# Exploring a minibinder against pig salivary lipocalin

The target is salivary lipocalin from the pig family: MKLLLLLCLGLTLASSHKEAGQDVVTSNFDASKIAGEWYSILLASDAKENIEENGSMRVFVEHIRVLDNSSLAFKFQRKVNGECTDFYAVCDKVGDGVYTVAYYGENKFRLLEVNYSDYVILHLVNVNGDKTFQLMEFYGRKPDVEPKLKDKFVEICQQYGIIKENIIDLTKIDRCFQLRGSGGVQESSAE

The starting design is a 65-residue minibinder: QTEEEKERQAKIAQLKDDIQLLKIPIAQMEKYKEIDEKTKKKQLRKLRRLLKKTEKQLAELEAQQ

Co-folded model of the target and the binder:
Amino acid sequence: MKLLLLLCLGLTLASSHKEAGQDVVTSNFDASKIAGEWYSILLASDAKENIEENGSMRVFVEHIRVLDNSSLAFKFQRKVNGECTDFYAVCDKVGDGVYTVAYYGENKFRLLEVNYSDYVILHLVNVNGDKTFQLMEFYGRKPDVEPKLKDKFVEICQQYGIIKENIIDLTKIDRCFQLRGSGGVQESSAE
Amino acid sequence: QTEEEKERQAKIAQLKDDIQLLKIPIAQMEKYKEIDEKTKKKQLRKLRRLLKKTEKQLAELEAQQ
């Protein structure tokens, strides 16, 4: 209980620190503008093993759909036994910019910053039995972003207690690009 | 326990996880209506080949006791 209260207080302080000049999702969030193509740019965690090679959270987003029930449908890739593999996940809405999904435990994530035409930063807490960890993800509309935005991501991670050494620049690794657009799922498809 | 045996056990654990993980996209291909039938068939063939390869690798490592 006390640890969870401290985490909530830390998130509150981080939100207050970030409100000036940043799109912290609190109200007026338009999920329909999140839909479409995205690229995983940066990945960070306070449990480094989950984002290393073969880690459960070392995933590469391809695109997001908004479903009629307000859920987000993700298409992403992950390497399995050395081979790039397509995955799908449906994330249930529990608030403006706040979603849950079952994936190696229970995950709750919040869209911390949203620039609909450029990038998204999200913070996720995973709970799996007695274990918990944080994950921070940076998505871009393009396959890479300018260094200034990467520096911003590092600063945000550090505010959440994630050290710089636990941040991975995914633009320097194989992100399974050869699979993009091949899974039969199309943005805005009415099919 | 030797460094070699630690590496073998870690690989066995990873292959077991990979096998369970591969069941997810196989089920997704059978379930999702957005994915056309040609893509489903092609992806299922690829996934089942990878599953079979992974199972063979696991069996080979487990037999090395």

The site is a set of target strands carrying Arg78, Val80, Glu83, Phe87 and Tyr88, bordered by loop residues including Asn81 and Tyr104. The binder meets it with two helices and their connecting loop.

All structures and effects on binding here are computed, not measured. Each design makes substitutions in the binder and is compared with the baseline, the best design so far.

## 1. What happens with leucine in place of Asp17 and tryptophan in place of Leu22?

Prediction: Binding is expected to be much weaker. In the baseline's first helix, Asp17 hydrogen-bonds to target Tyr104 and Leu22 rests against target Val80. Leucine cannot make that bond, and tryptophan may be too bulky. The variant has no reliable placement on the target, and either substitution could be responsible.

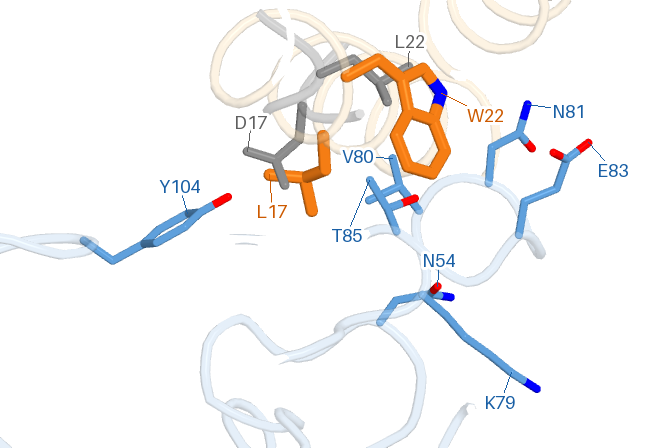
Leu17 and Trp22 overlaid on the baseline pose near target Tyr104 and Val80, with old side chains gray, new ones orange and target residues blue. These views use one predicted model apiece and draw its polar contacts as dashes; some don't hold up in repeat predictions, and the text doesn't count them.

## 2. What about asparagine in place of Lys46 and glutamate in place of Leu50?

Prediction: The pair is computed to be strongly unfavorable. On the second helix, Lys46 only grazes the target, while Leu50 lies against target Glu83. Removing a positive charge and adding a negative one near that acid could be repulsive, though the new binding mode is too uncertain to tell.

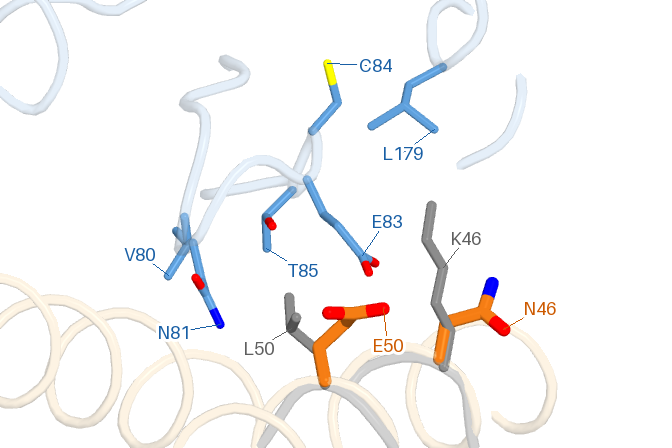
Asn46 and Glu50 overlaid on the baseline pose near target Glu83 and Cys84.

## 3. How does histidine in place of Gln43 fare?

Prediction: The modelled interaction gets weaker. Both side chains just brush target Asp86 from the second helix, so the contacts do not explain the loss.

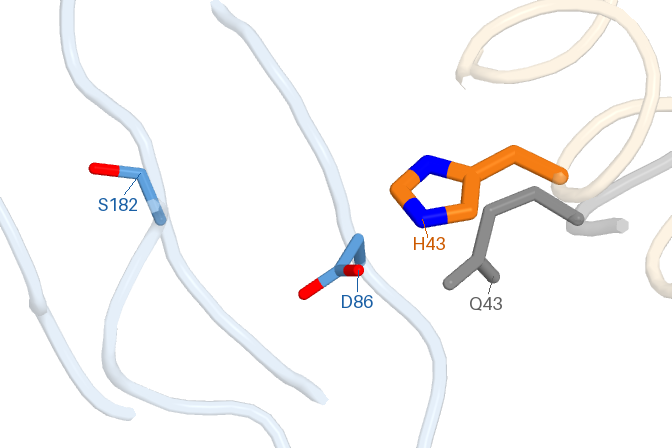
Histidine in place of Gln43, with target Asp86 and Ser182.

## 4. What does phenylalanine in place of Leu22 do?

Prediction: It is predicted to impair binding severely. Leu22's contact with target Val80 gives way to an unresolved interface. Phenylalanine is still hydrophobic, so shape is the likelier issue: like the tryptophan in design 1, it may need more room than this spot offers.

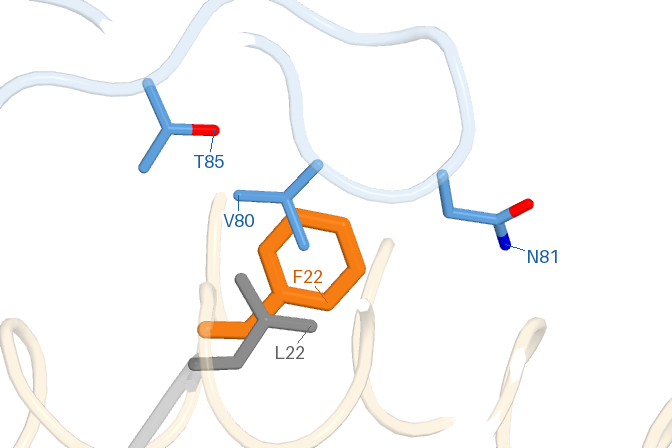
Phe22 overlaid on the baseline pose near target Val80.

## 5. What follows from glutamate in place of Ile24?

Prediction: The calculation strongly disfavors it. Ile24, on the first helix, has no consistent contact with the target, yet the variant no longer docks convincingly. No lost contact accounts for this.

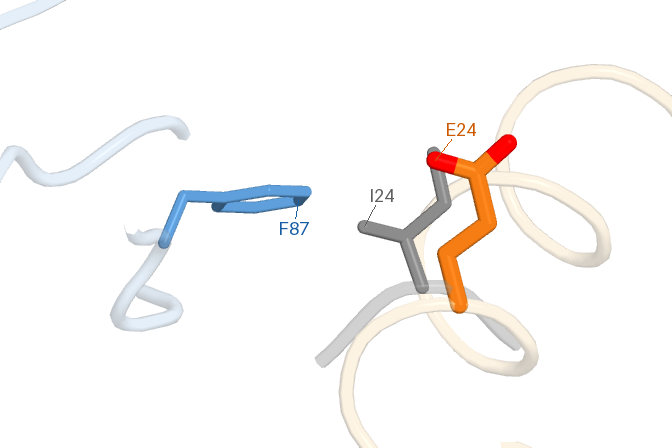
Glu24 overlaid on the baseline pose, with target Phe87.

## 6. What about asparagine in place of Leu15?

Prediction: This design is expected to be a much weaker binder. Leu15 only skims target Asn81, and the variant's position is uncertain. Asparagine suits helices less well than leucine, so the cost may lie in the first helix itself.

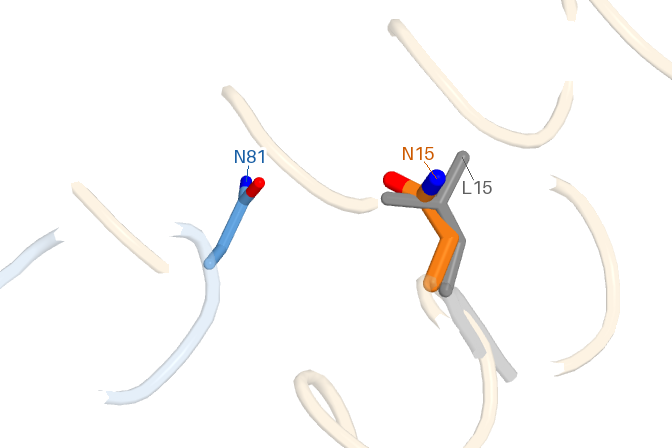
Asn15 overlaid on the baseline pose near target Asn81.

## 7. How do tryptophan in place of Ile24 and glutamine in place of Leu50 fare?

Prediction: Modelled binding weakens sharply. Ile24 has no regular target partner, whereas Leu50 leans on target Glu83. Glutamine adds polarity without charge, and tryptophan adds bulk. With no dependable complex, their effects cannot be separated.

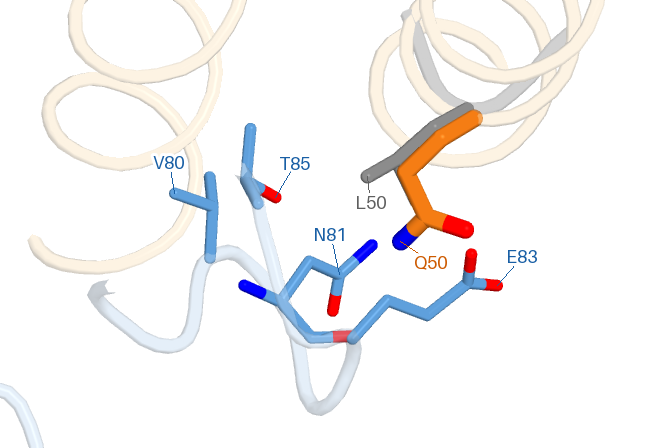
Gln50 overlaid on the baseline pose near target Val80 and Glu83.

## 8. What happens with tyrosine in place of Leu21?

Prediction: The substitution is computed to be highly unfavorable. Leu21 nestles among target Arg78, Phe87 and Tyr104, and the variant finds no clear binding mode. Tyrosine's hydroxyl may be hard to accommodate there, since burying a polar group without a partner is costly.

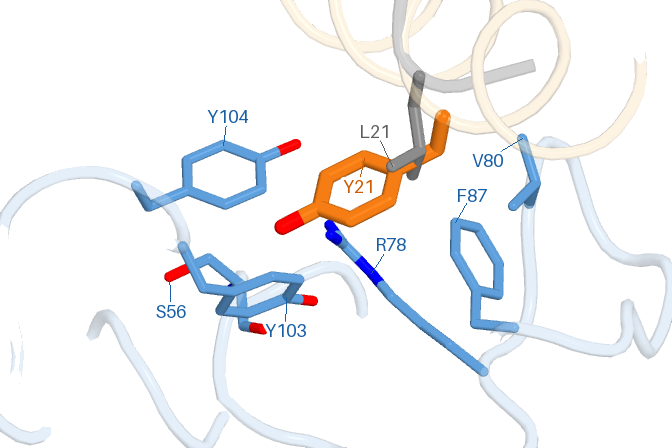
Tyr21 overlaid on the baseline pose among target Arg78, Phe87, Tyr103 and Tyr104.

## 9. What about methionine in place of Leu50 and leucine in place of Lys53?

Prediction: Together they are predicted to impair binding greatly. Both original residues meet target Glu83, Leu50 by packing and Lys53 through a salt bridge. Methionine stays hydrophobic, but leucine cannot pair with a charge. That is a plausible cause, although it is not tested alone and the variant's placement is unreliable.

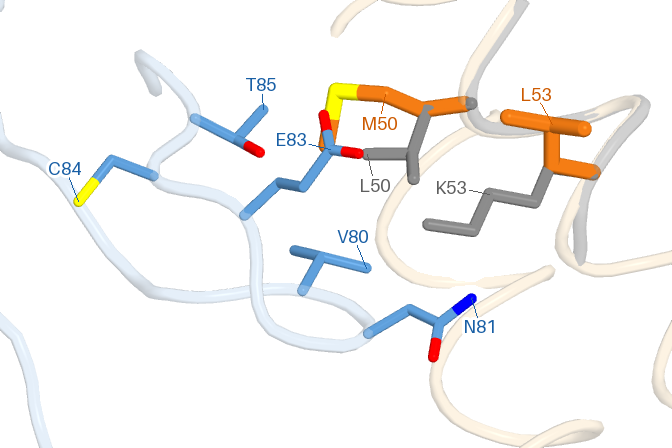
Met50 and Leu53 overlaid on the baseline pose near target Glu83.

## 10. What does lysine in place of Leu50 do?

Prediction: A much weaker binder is expected. Lysine could in principle pair with target Glu83, which Leu50 touches, but no convincing complex emerges. All four replacements here accompany large predicted losses, suggesting that leucine's branched, nonpolar shape matters. Only lysine is tested alone.

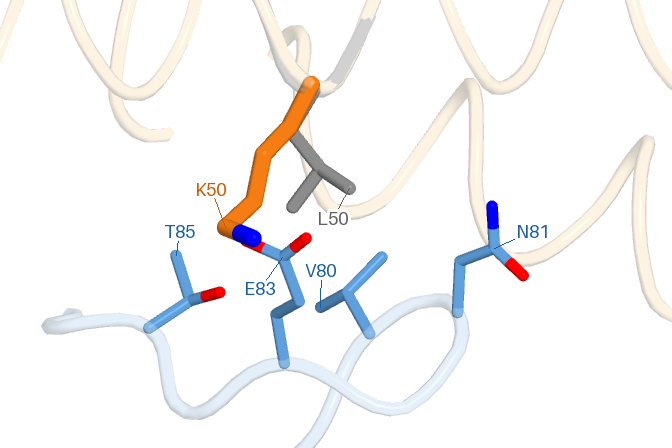
Lys50 overlaid on the baseline pose near target Val80 and Glu83.

## 11. How does alanine in place of Gln57 fare?

Prediction: It is heavily disfavored by the calculation. Gln57 hydrogen-bonds to target Asn81 from the second helix, which alanine's methyl group cannot do. The variant's docking becomes uncertain, suggesting that this bond helps anchor the helix.

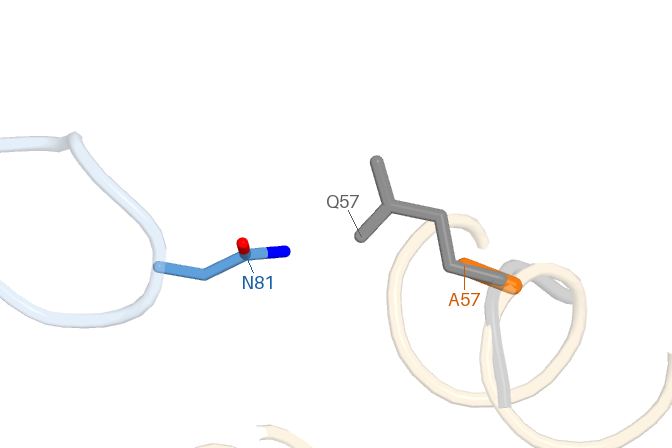
Ala57 overlaid on the baseline pose near target Asn81.

## 12. What happens with phenylalanine in place of Leu21 and arginine in place of Lys42?

Prediction: The modelled interaction gets much stronger, and this design becomes the baseline. Phe21 keeps leucine's contacts with target Arg78 and Phe87, and trades target Tyr104 for Val80 and Tyr103. The binder shifts, and its Asp17 gains a salt bridge to target Arg78 and packing against target Tyr104.

Position 42, on the second helix, has no lasting target contact before or after. Phe21 is therefore the likelier contributor, though it is not isolated. Its ring may fill this largely hydrophobic patch without the burden of tyrosine's hydroxyl.

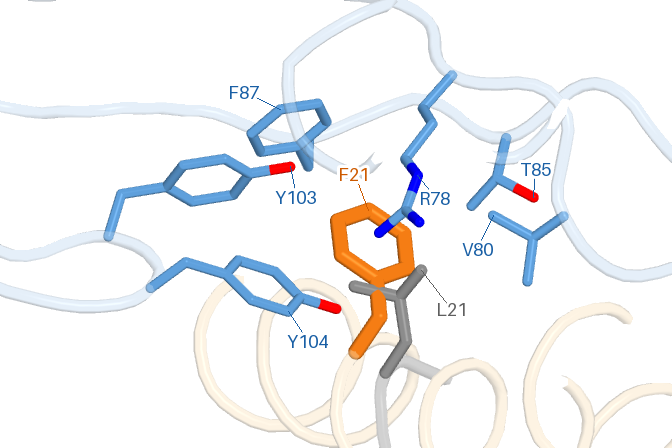
Phenylalanine in place of Leu21, with target Arg78, Val80, Phe87 and Tyr103.

## 13. What about glutamate in place of Asp18 and glutamine in place of Glu34?

Prediction: Binding is expected to weaken considerably. Asp18, on the first helix, fits against target Val80 and Asn81, while Glu34, in the loop, now only brushes target Arg65. A longer side chain at 18 or the lost charge at 34 could matter, but the variant's pose is too doubtful to decide.

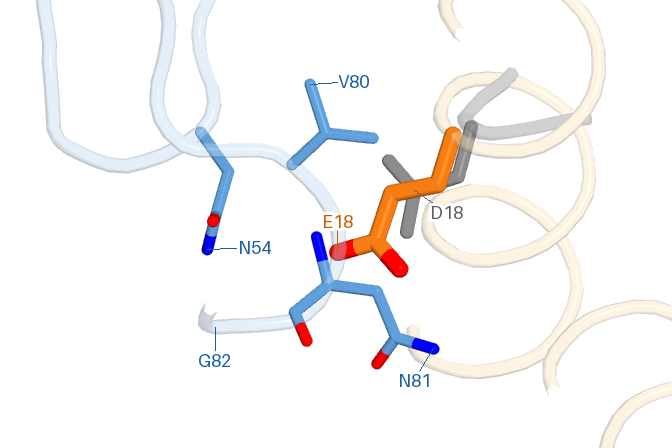
Glu18 overlaid on the baseline pose near target Val80 and Asn81.

## 14. How do valine in place of Ile35 and serine in place of Gln43 fare?

Prediction: The combination is computed to be very unfavorable. In this baseline, Ile35 in the loop has no persistent target contact, and Gln43 merely grazes target Asp86. The contacts do not explain why shortening both leaves the binder without a reliable placement.

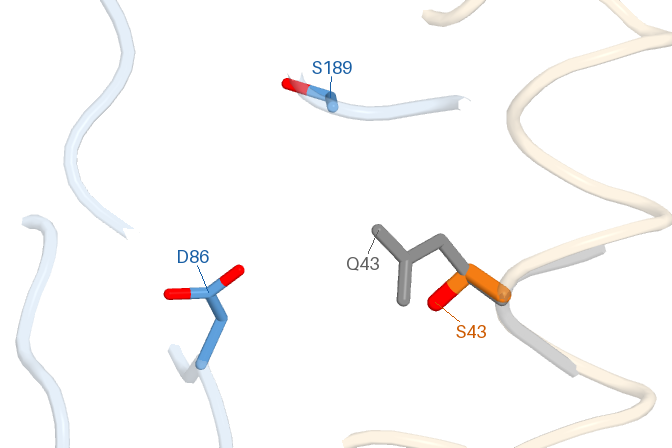
Ser43 overlaid on the baseline pose, with target Asp86 and Ser189.

## 15. What does tyrosine in place of Pro25 do?

Prediction: It is predicted to improve binding, and it joins the baseline. Pro25 touches target Phe87. Tyr25 keeps that contact, adds packing against target Tyr88 and hydrogen-bonds to that residue's backbone. A ring with a polar tip seems well suited to this aromatic stretch of strand, and removing proline may also relax the first helix.

The pose shifts again. Binder Phe21 reaches target Tyr104, binder Tyr32 meets target Ala89, and binder Gln28 leaves target Tyr88 to hydrogen-bond with the backbone of target Ala102. The salt bridge between binder Asp17 and target Arg78 is lost.

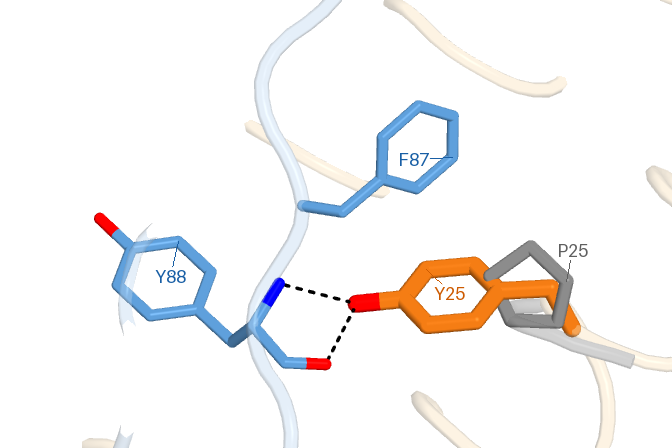
Tyrosine in place of Pro25 beside target Phe87 and Tyr88, with the old binder overlaid on the new pose.

## 16. What happens with serine in place of Gln43 on its own?

Prediction: The calculation favors it, so Ser43 is carried forward. In the shifted pose, Gln43 presses on target Tyr88, whereas serine only skims target Tyr88 and Asp86. A small side chain may ease crowding, which would also fit the earlier histidine result. Design 14 included serine too, but with Val35 and a different baseline, so either difference could explain the contrast.

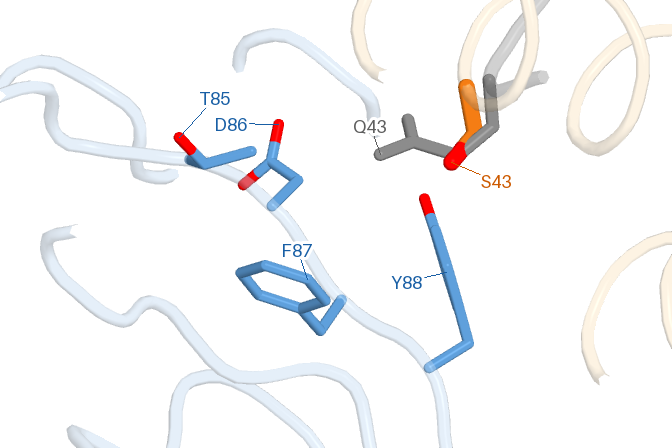
Serine in place of Gln43, with target Asp86 and Tyr88.

## 17. What about arginine in place of Glu34 and phenylalanine in place of Thr39?

Prediction: This design is expected to be a far weaker binder. Glu34 lies against target Leu67 and Val90. Arg34 keeps the first contact, loses the second and hydrogen-bonds to target Asn69. Position 39, on the second helix, touches target Tyr88 before and after.

Elsewhere, binder Gln28 loses its bond to the target's Ala102 backbone, and binder Tyr32 loses both its packing on target Ala89 and its bond to the target's Val90 backbone. Either substitution may have dislodged the loop region.

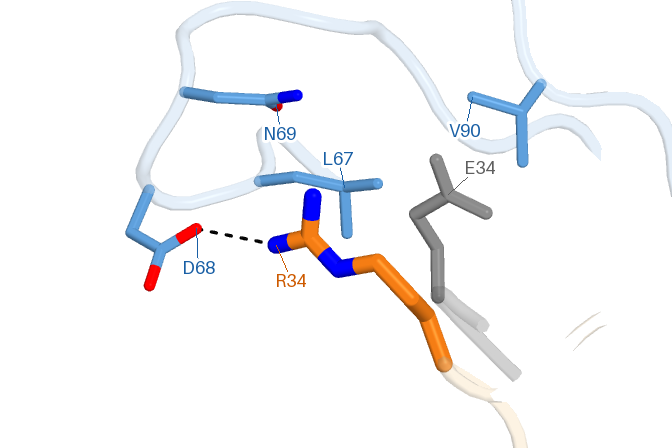
Arginine in place of Glu34, with target Leu67, Asn69 and Val90.

## The best design and what the target wants

Design 16 is the best overall, carrying Phe21, Tyr25, Arg42 and Ser43. It has a confidently modelled interface and is predicted to bind much more strongly than the starting design.

Its sequence is: QTEEEKERQAKIAQLKDDIQFLKIYIAQMEKYKEIDEKTKKRSLRKLRRLLKKTEKQLAELEAQQ

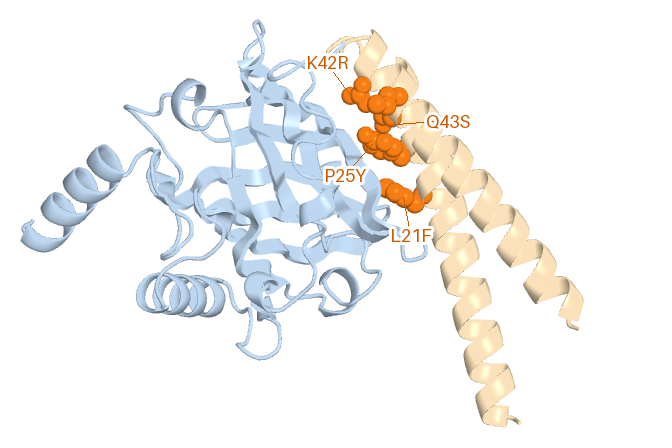
The final complex, with the target pale blue, the binder pale orange and side chains that differ from the start as orange spheres.

The predictions favor two aromatic residues on the binder's first helix: phenylalanine at 21, among target Arg78, Val80, Phe87, Tyr103 and Tyr104, and tyrosine at 25, against target Phe87 and Tyr88. They favor keeping leucines at 22 and 50 beside target Val80, and a small serine at 43 in this pose.

Polar contacts surround that center. Binder Asp18, Thr54 and Gln57 hydrogen-bond to target Asn81, binder Asp17 to target Tyr104, and binder Gln28 and Tyr32 to the target's backbone, while binder Lys53 pairs with target Glu83. Of these, only Gln57 is tested alone.

The calculations argue against tyrosine at 21, large rings at 22, histidine at 43, replacing Leu50, removing Gln57's amide, and combining Arg34 with Phe39. They also disfavor asparagine at 15 and glutamate at 24, even though those positions make little or no contact with the target.